Q: The target is large ribosomal subunit protein bL21: MHKMYAIIVTGGKQYKVEAGKSIFVEKLDVKAGDKVTFDKVVFVGGDDVKIGQPYVDGASVEATVEKQGKDKKVVTFKYKPKKHTHTKQGHRQPYTKLTVDKINA

The starting nanobody, numbered sequentially along its chain, is: DVQLVESGGGVVQPGGSLRLSCVASGYTGSFYYMGWYRQAPGKEREKVAHILLGGFTDYADSAKGRFTISRDESKNTVYLQMNSLRPEDTAAYYCRAITSYDRTSYWGQGTLVTVSS

This is the structural model for those sequences.
């Protein structure tokens, strides 16, 4: 027996999603509590499989926005006179955290 | 024409290991989906594991923690490493591959795995 999952495309990236689990996607223009539906589903897995060409017809993923945020910051403090720019931590990536409510396949 | 040839089956004792291989030939493109299925006597064929182009994998509950699927894209080959084998793993194991271009599904002829004391 296999748990059902899907692979969605959003923000040019693919994400494996399962009902009841959270994912972290490229930042979306949404607010906490908003419902989001993803219709770009490239694959549905489980006991049977459905493969999109490029998308699985009729498939969608419903999710609820949990929060907006940025990746956890890993800070190594180096005190150097010429590099008084440790505040330029520009590699942190904005994200939207979503709870996956349902996979429609 | 696309052909899938499995190998690596055999007879082993409980707790033993086997590595199955499936080599695909006759296709110049990529396979989006490669997977292993099995059919025990008197039972329906079931999916054991699959791996997608890009590396996403999935396992049956009965295989998790014991079996590992992997692929070598340069050889159009999929593997199933089977550890901690049990008598209930006795089955014919079949390779399945689905082409990227037109989503055509192909099956191998199977390789027999027997796990017994």
């Amino acid at each position: 027996m296999h748990k059902m999952y899907a692979i969605i495309v959003t923000g040019g990236k693919q994400y494996k999603v399962e009902a009841g689990k959270s994912i972290f996607v490229e930042k979306l223009d949404v607010k906490a509590g908003d419902k989001v539906t993803f219709d770009k589903v490239v694959f549905v897995g489980g006991d049977d499989v459905k493969i999109g060409q490029p998308y699985v017809d009729g498939a969608s993923v419903e999710a609820t926005v949990e929060k907006q945020g940025k990746d956890k910051k890993v800070v190594t403090f180096k005190y150097k006179p010429k590099k008084h720019t440790h505040t330029k931590q520009g590699h942190r990536q904005p994200y939207t955290k979503l709870t996956v409510d349902k996979i429609n396949a | 024409d696309v052909q899938l040839v499995e190998s690596g089956g055999g007879v082993v004792q409980p707790g033993g290991s086997l590595r199955l291989s499936c080599v695909a030939s006759g296709y110049t493109g990529s396979f989006y989906y490669m997977g292993w299925y099995r059919q025990a006597p008197g039972k329906e064929r079931e999916k054991v594991a699959h791996i997608l182009l890009g590396g996403f994998t999935d396992y049956a509950d009965s295989a998790k923690g014991r079996f590992t699927i992997s692929r070598d894209e340069s050889k159009n080959t999929v593997y199933l490493q089977m550890n901690s084998l049990r008598p209930e793993d006795t089955a014919a194991y079949y390779c399945r591959a689905i082409t990227s271009y037109d989503r055509t599904s192909y099956w191998g002829q199977g390789t027999l795995v027997t796990v017994s004391s």

A: All structures and binding effects here are predicted by computation, not measured in a laboratory.

Q: True or false: changing the binder's Tyr59 to Gln and Ile98 to Leu strengthens predicted binding.

A: False; predicted binding gets much weaker, and the starting sequence remains the working design. Tyr59 in CDR2 makes a backbone hydrogen bond to target His2, and Ile98 in CDR3 packs against target Ile51. The variant has no reliable pose, so neither substitution can be singled out.

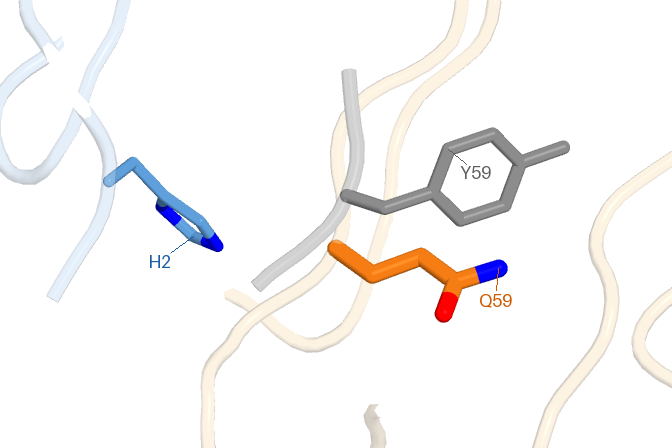
Tyr59 to Gln near target His2, with the old side chain gray, the new one orange and target residues blue. Throughout, dashed lines are the polar contacts of just the one model drawn; the description keeps to bonds found in a majority of the models.

Q: Does the variant with Leu53 to Lys and Tyr59 to Val retain less predicted affinity than the working design?

A: No, it is predicted to hold more, and it becomes the working design. CDR2 position 53 makes no lasting target contact either way. Val59 only grazes target His2, and the backbone hydrogen bonds to that histidine from binder positions 59 and 60 disappear. The contacts do not explain the gain.

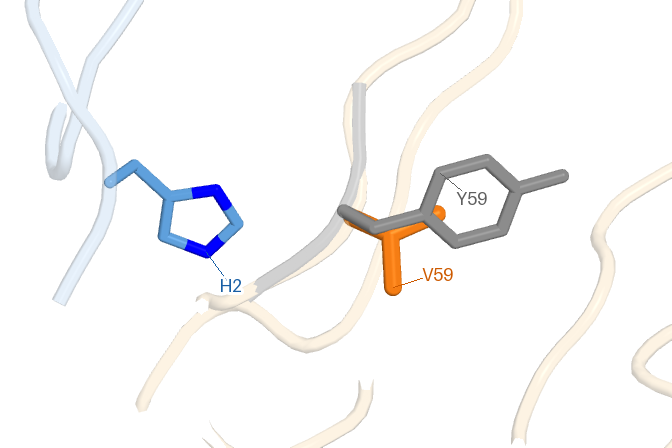
Tyr59 to Val, beside target His2.

Q: How does Tyr32 to Arg with Asp58 to Leu fare against the working design?

A: It fares far worse in the prediction and is discarded. Tyr32 in CDR1 rests against target Phe43 and Ile51, while Asp58 in CDR2 hydrogen-bonds to target His2 and packs against it and Tyr5. No convincing pose emerges. Arginine may suit the hydrophobic patch poorly, and leucine's side chain cannot hydrogen-bond.

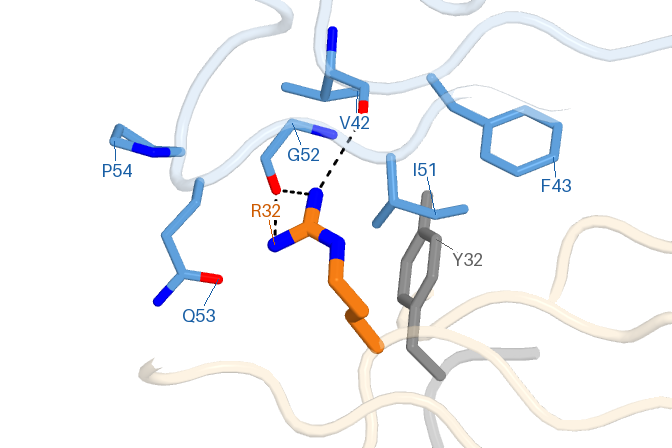
Tyr32 to Arg, with target Phe43, Ile51 and neighboring residues.

Q: True or false: Tyr33 to Thr with Leu52 to Val improves predicted binding.

A: False; it is predicted to be much weaker, and both are dropped. Tyr33 in CDR1 covers target Phe43, Val49 and Ile51, and Leu52 in CDR2 also leans on Phe43. The variant's placement is uncertain, but both replacements are shorter and plausibly leave this nonpolar surface underfilled.

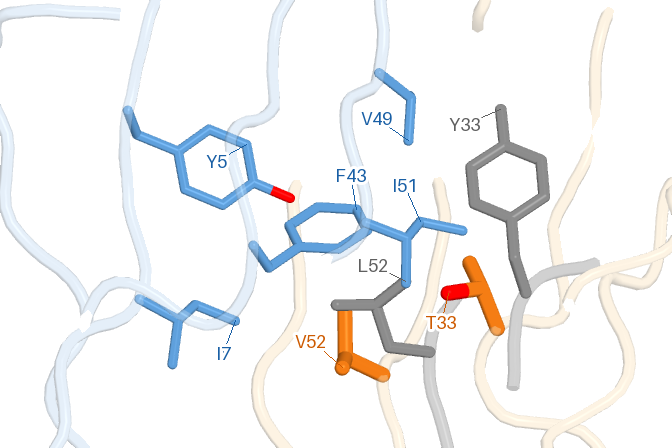
Leu52 to Val and Tyr33 to Thr, around target Phe43, Val49 and Ile51.

Q: Does Phe56 to Ile with Ser105 to Asp lower the predicted affinity?

A: No, the computed affinity rises, and both join the working design. In CDR2, Phe56 lies against target Ile7 and Lys16, whereas Ile56 lies against target Tyr5 and Ile7. Binder Thr57 loses its backbone hydrogen bond to Lys16. The smaller side chain may fit better beside Tyr5, though CDR3 position 105 could contribute despite having no persistent contact before or after.

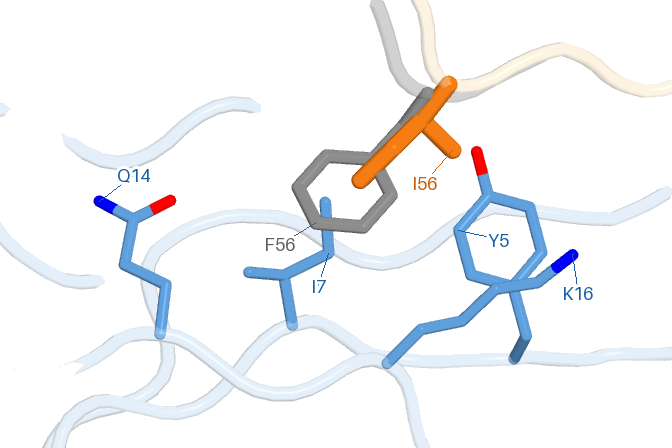
Phe56 to Ile, among target Tyr5, Ile7, Gln14 and Lys16.

Q: How does Asp58 to His with Ile98 to Phe compare?

A: It is predicted to fare far worse, so the working design stands. Asp58's hydrogen bond to target His2 and Ile98's packing against target Ile51 give way to a complex with no trustworthy pose. Both new side chains are bulkier rings, so crowding is possible at either site.

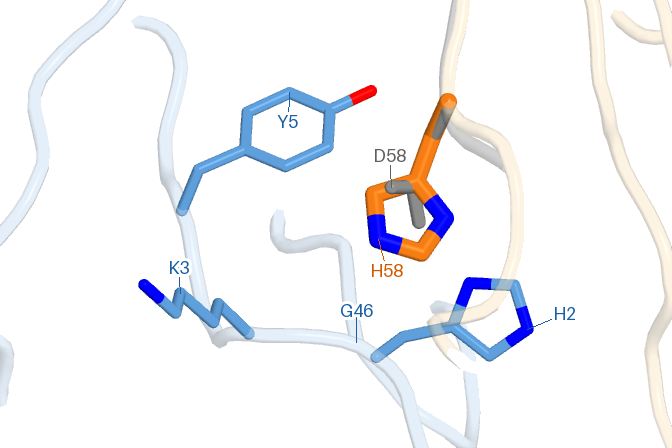
Asp58 to His, overlaid on the earlier design's pose near target His2 and Tyr5.

Q: True or false: Tyr32 to Leu with Leu52 to Asp tightens predicted binding.

A: False; modelled binding weakens sharply, and neither is kept. Both original residues touch target Phe43, and Tyr32 also reaches target Ile51. The new pose is unreliable. Leucine stays hydrophobic but lacks the flat ring, while aspartate would bring a charge against a nonpolar surface, which is usually costly.

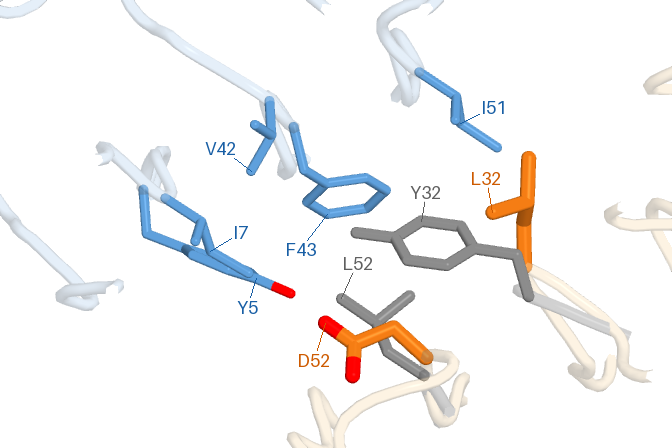
Tyr32 to Leu and Leu52 to Asp, overlaid on the earlier design's pose near target Phe43 and Ile51.

Q: Does the variant with Asp58 to Ile and Arg103 to Val retain less predicted affinity?

A: Yes, it is expected to retain far less and is set aside. Arg103 in CDR3 lies along target Ile51 and Gln53 and hydrogen-bonds to the backbone of target Gly52. Neither new side chain can hydrogen-bond, so the pair probably removes both that link and Asp58's to target His2, though no dependable pose shows it.

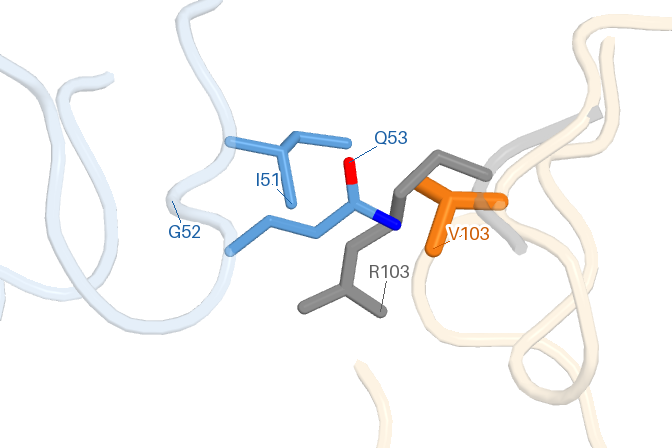
Arg103 to Val, overlaid on the earlier design's pose beside target Ile51, Gly52 and Gln53.

Q: How does His50 to Leu with Asp102 to His fare?

A: Far worse, by prediction, with no credible pose, so nothing carries forward. His50 in CDR2 hydrogen-bonds to target Tyr5 and packs against both Tyr5 and Phe43; leucine could supply only the packing. Asp102 in CDR3 merely brushes target Gln53, which makes position 50 the likelier cause, without isolating it.

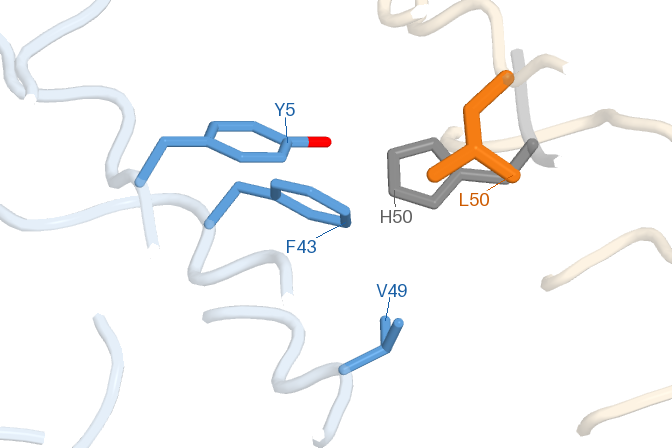
His50 to Leu, near target Tyr5, Phe43 and Val49.

Q: True or false: His50 to Glu with Arg103 to Ser strengthens predicted binding.

A: False; predicted binding gets weaker, and the pair is dropped. Glu50 keeps the hydrogen bond and packing with target Tyr5 but loses target Phe43. Ser103 hydrogen-bonds to target Gln53, giving up arginine's packing and its bond to target Gly52.

Nearby, binder Thr57 regains its bond to target Lys16, and binder Asp58 forms a salt bridge with that lysine but approaches the like-charged target Glu18. Packing of binder Ile56 on Tyr5 and Asp58 on target His2 is lost, as is the backbone bond between binder Asp61 and target Met1. The new polar contacts apparently do not make up for these losses.

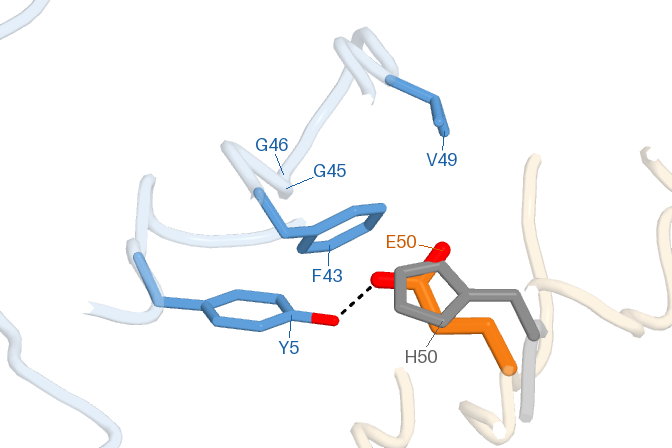
His50 to Glu, with target Tyr5, Phe43, Gly45, Gly46 and Val49.

Q: Does Asp58 to Phe with Arg103 to Lys leave less predicted affinity?

A: Yes, far less is predicted, and the working design is unchanged. Phe58 packs against target Tyr5 and Gly46 but abandons target His2. The binder's framework lets go of His2 too: Lys47 loses its backbone hydrogen bond and packing there, and Ala60 its packing. Lys103 still lies along target Ile51 and Gln53 but misses the Gly52 backbone. The ring may disturb the His2 site, although either substitution could matter.

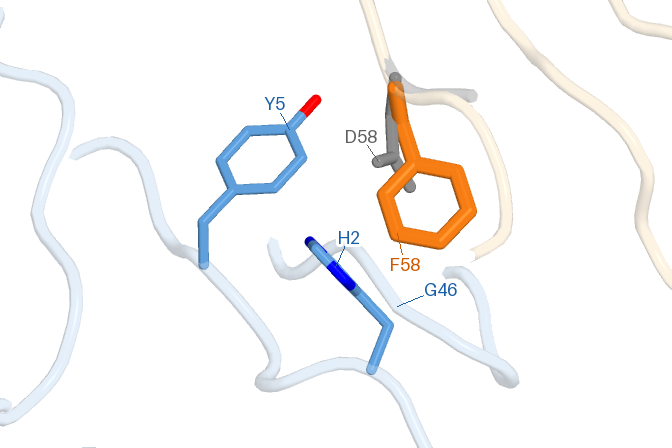
Asp58 to Phe, among target His2, Tyr5 and Gly46.

Q: How does Ile56 to Asp with Tyr101 to Arg compare with the working design?

A: It is predicted to fare better and becomes the new working design. Ile56 offers only packing, against target Tyr5 and Ile7. Asp56 gives up Ile7 but hydrogen-bonds to Tyr5, forms a salt bridge with target Lys16 and packs against both. A carboxylate plausibly suits this spot between a hydroxyl and a positive charge. CDR3 position 101 has no regular target contact either way, though an indirect contribution remains possible.

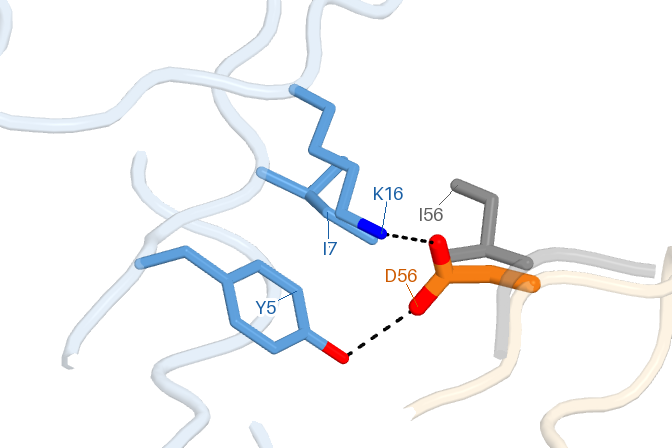
Ile56 to Asp, beside target Tyr5, Ile7 and Lys16.

Q: True or false: His50 to Ser with Asp56 to Ala improves predicted binding.

A: False; computed binding is much weaker, and both are rejected. The original residues each hydrogen-bond to target Tyr5, with His50 also touching target Phe43 and Asp56 pairing with target Lys16. The variant finds no reliable pose, perhaps because shrinking both side chains leaves Tyr5 poorly held.

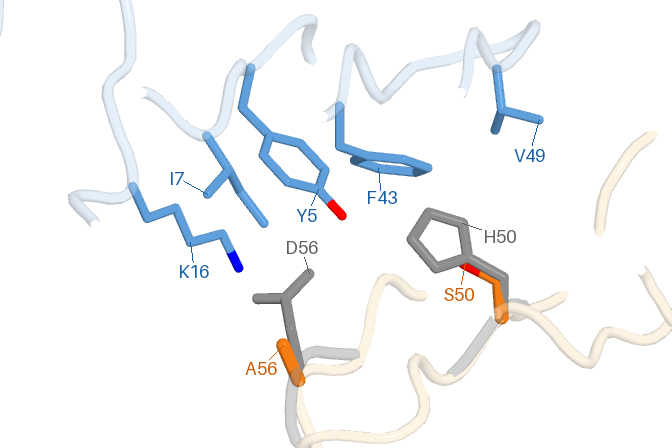
Asp56 to Ala and His50 to Ser, overlaid on the earlier design's pose near target Tyr5, Lys16 and Phe43.

Q: Does the variant with Tyr33 to Leu and Arg96 to Pro retain less predicted affinity?

A: Yes, it is predicted to retain far less and is not adopted. Its pose is uncertain. Leucine may not span target Phe43, Val49 and Ile51 as Tyr33 does. Arg96 only skims Val49, but proline restricts the backbone and could distort the base of CDR3.

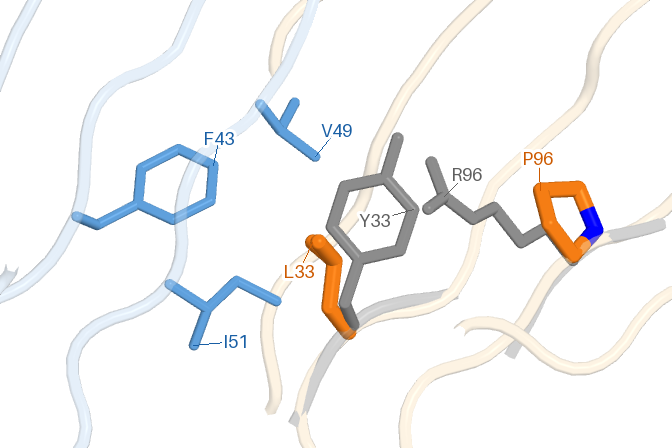
Tyr33 to Leu and Arg96 to Pro, overlaid on the earlier design's pose near target Phe43, Val49 and Ile51.

Q: Briefly, how does Asp56 to Tyr with Asp102 to Pro fare?

A: Far worse in the prediction, so both aspartates stay. Tyr56 packs against target Ile7 and Lys16, much as the starting phenylalanine does, and forfeits the salt bridge and the hydrogen bond to target Tyr5. Pro102 loses a faint contact with target Gln53. The missing polar bonds could explain the drop, as could a proline reshaping CDR3.

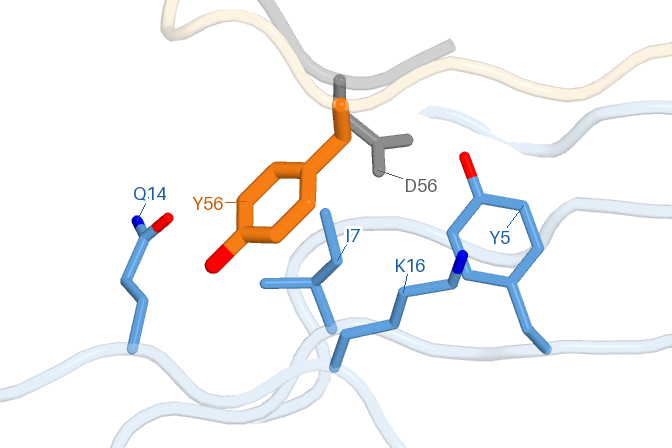
Asp56 to Tyr, with target Tyr5, Ile7, Gln14 and Lys16.

Q: True or false: Tyr33 to Val with Thr57 to Ser strengthens predicted binding.

A: False; predicted binding gets weaker, and neither is retained. Val33 scarcely reaches target Ile51 and leaves target Phe43 and Val49. In CDR2, Ser57 lacks the backbone hydrogen bond to target Lys16 that Thr57 makes in the current working design. Binder His50 picks up Val49, while binder Asp56 stops packing against target Tyr5. Thinner hydrophobic coverage is a plausible cause.

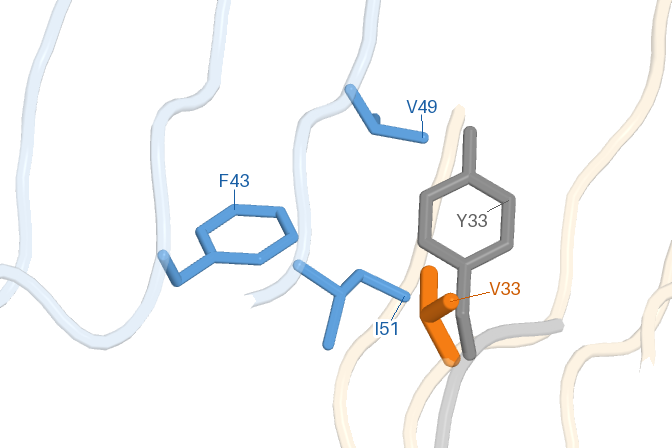
Tyr33 to Val, near target Phe43, Val49 and Ile51.

Q: Does Leu52 to Val with Arg103 to Asn lower the predicted affinity?

A: Yes, the expected affinity falls steeply, and the pair is discarded. With no dependable pose, the cause is open. Valine may fall short of target Phe43, which Leu52 touches, and asparagine may be too short to lie along target Ile51 and Gln53 while bonding to Gly52.

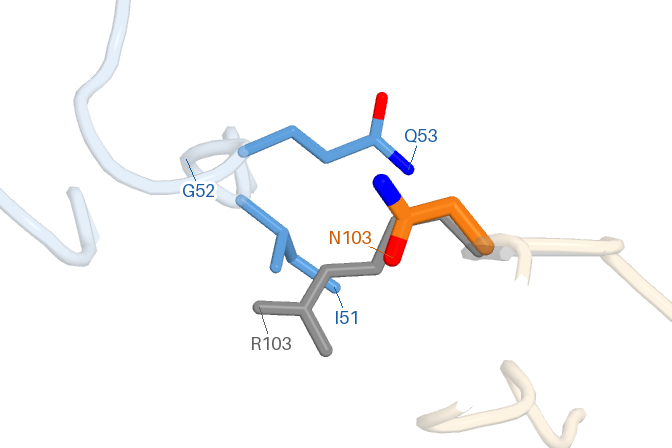
Arg103 to Asn, overlaid on the earlier design's pose beside target Ile51, Gly52 and Gln53.

Q: How does Asp56 to Ile with Val59 to Gln fare?

A: It is predicted to fare worse, so the working design holds. Ile56 returns to packing against target Tyr5 and Ile7, without the hydrogen bond or the salt bridge to target Lys16. Gln59, like valine, only grazes target His2, and binder Ala60 regains its backbone bond there. This supports a preference for aspartate at 56, though the glutamine may play a part.

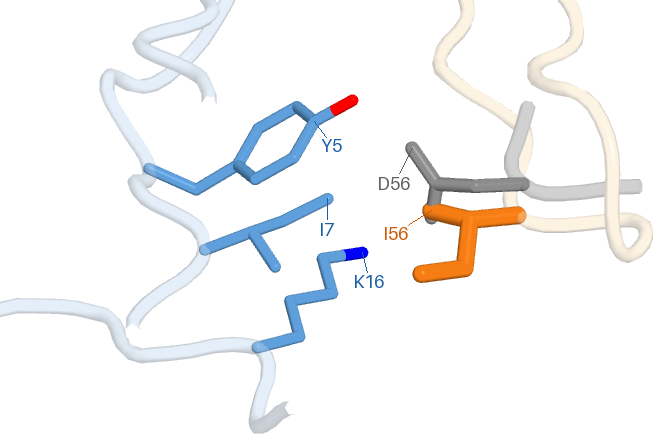
Asp56 to Ile, beside target Tyr5, Ile7 and Lys16.

Q: Which design is best overall?

A: The working design formed at step 12, which is predicted to bind far better than the start, with a confidently modelled interface. It carries Leu53 to Lys, Phe56 to Asp, Tyr59 to Val, Tyr101 to Arg and Ser105 to Asp.

Its sequence is: DVQLVESGGGVVQPGGSLRLSCVASGYTGSFYYMGWYRQAPGKEREKVAHILKGGDTDVADSAKGRFTISRDESKNTVYLQMNSLRPEDTAAYYCRAITSRDRTDYWGQGTLVTVSS

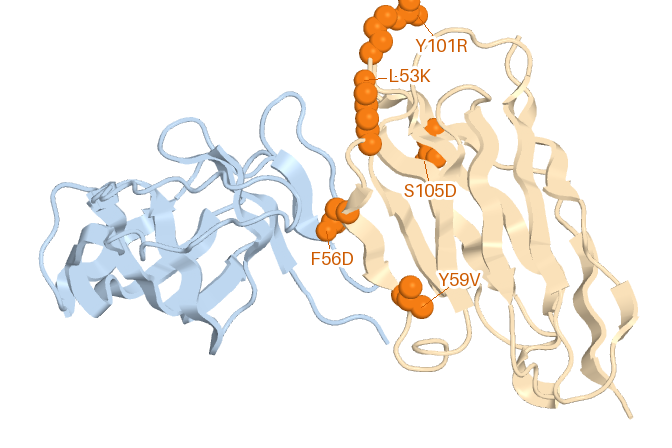
The final complex, with the target pale blue, the binder pale orange and side chains that differ from the start as orange spheres.

Q: What does this target want from a binder?

A: The predictions favor broad hydrophobic coverage of target Phe43, Val49 and Ile51, supplied by the binder's Tyr32, Tyr33, Leu52 and Ile98. Around target Tyr5 and Lys16 they favor compact polar side chains: His50, which both hydrogen-bonds and packs, and Asp56, which adds a salt bridge, with Thr57's backbone alongside.

At the target's N-terminus, they favor Asp58 against His2, supported by framework Lys47 and Ala60, while binder Asp61 pairs backbones with target Met1. In CDR3 they favor Arg103, long enough to lie along target Ile51 and Gln53 and bond to the Gly52 backbone.

The changes to avoid are smaller or charged replacements on the hydrophobic patch, nonpolar or bulky residues at 58, aromatic rings at 56, and replacement of His50 or Arg103. Because every substitution comes paired with another, these preferences are inferences from predicted outcomes, firmest where several variants agree.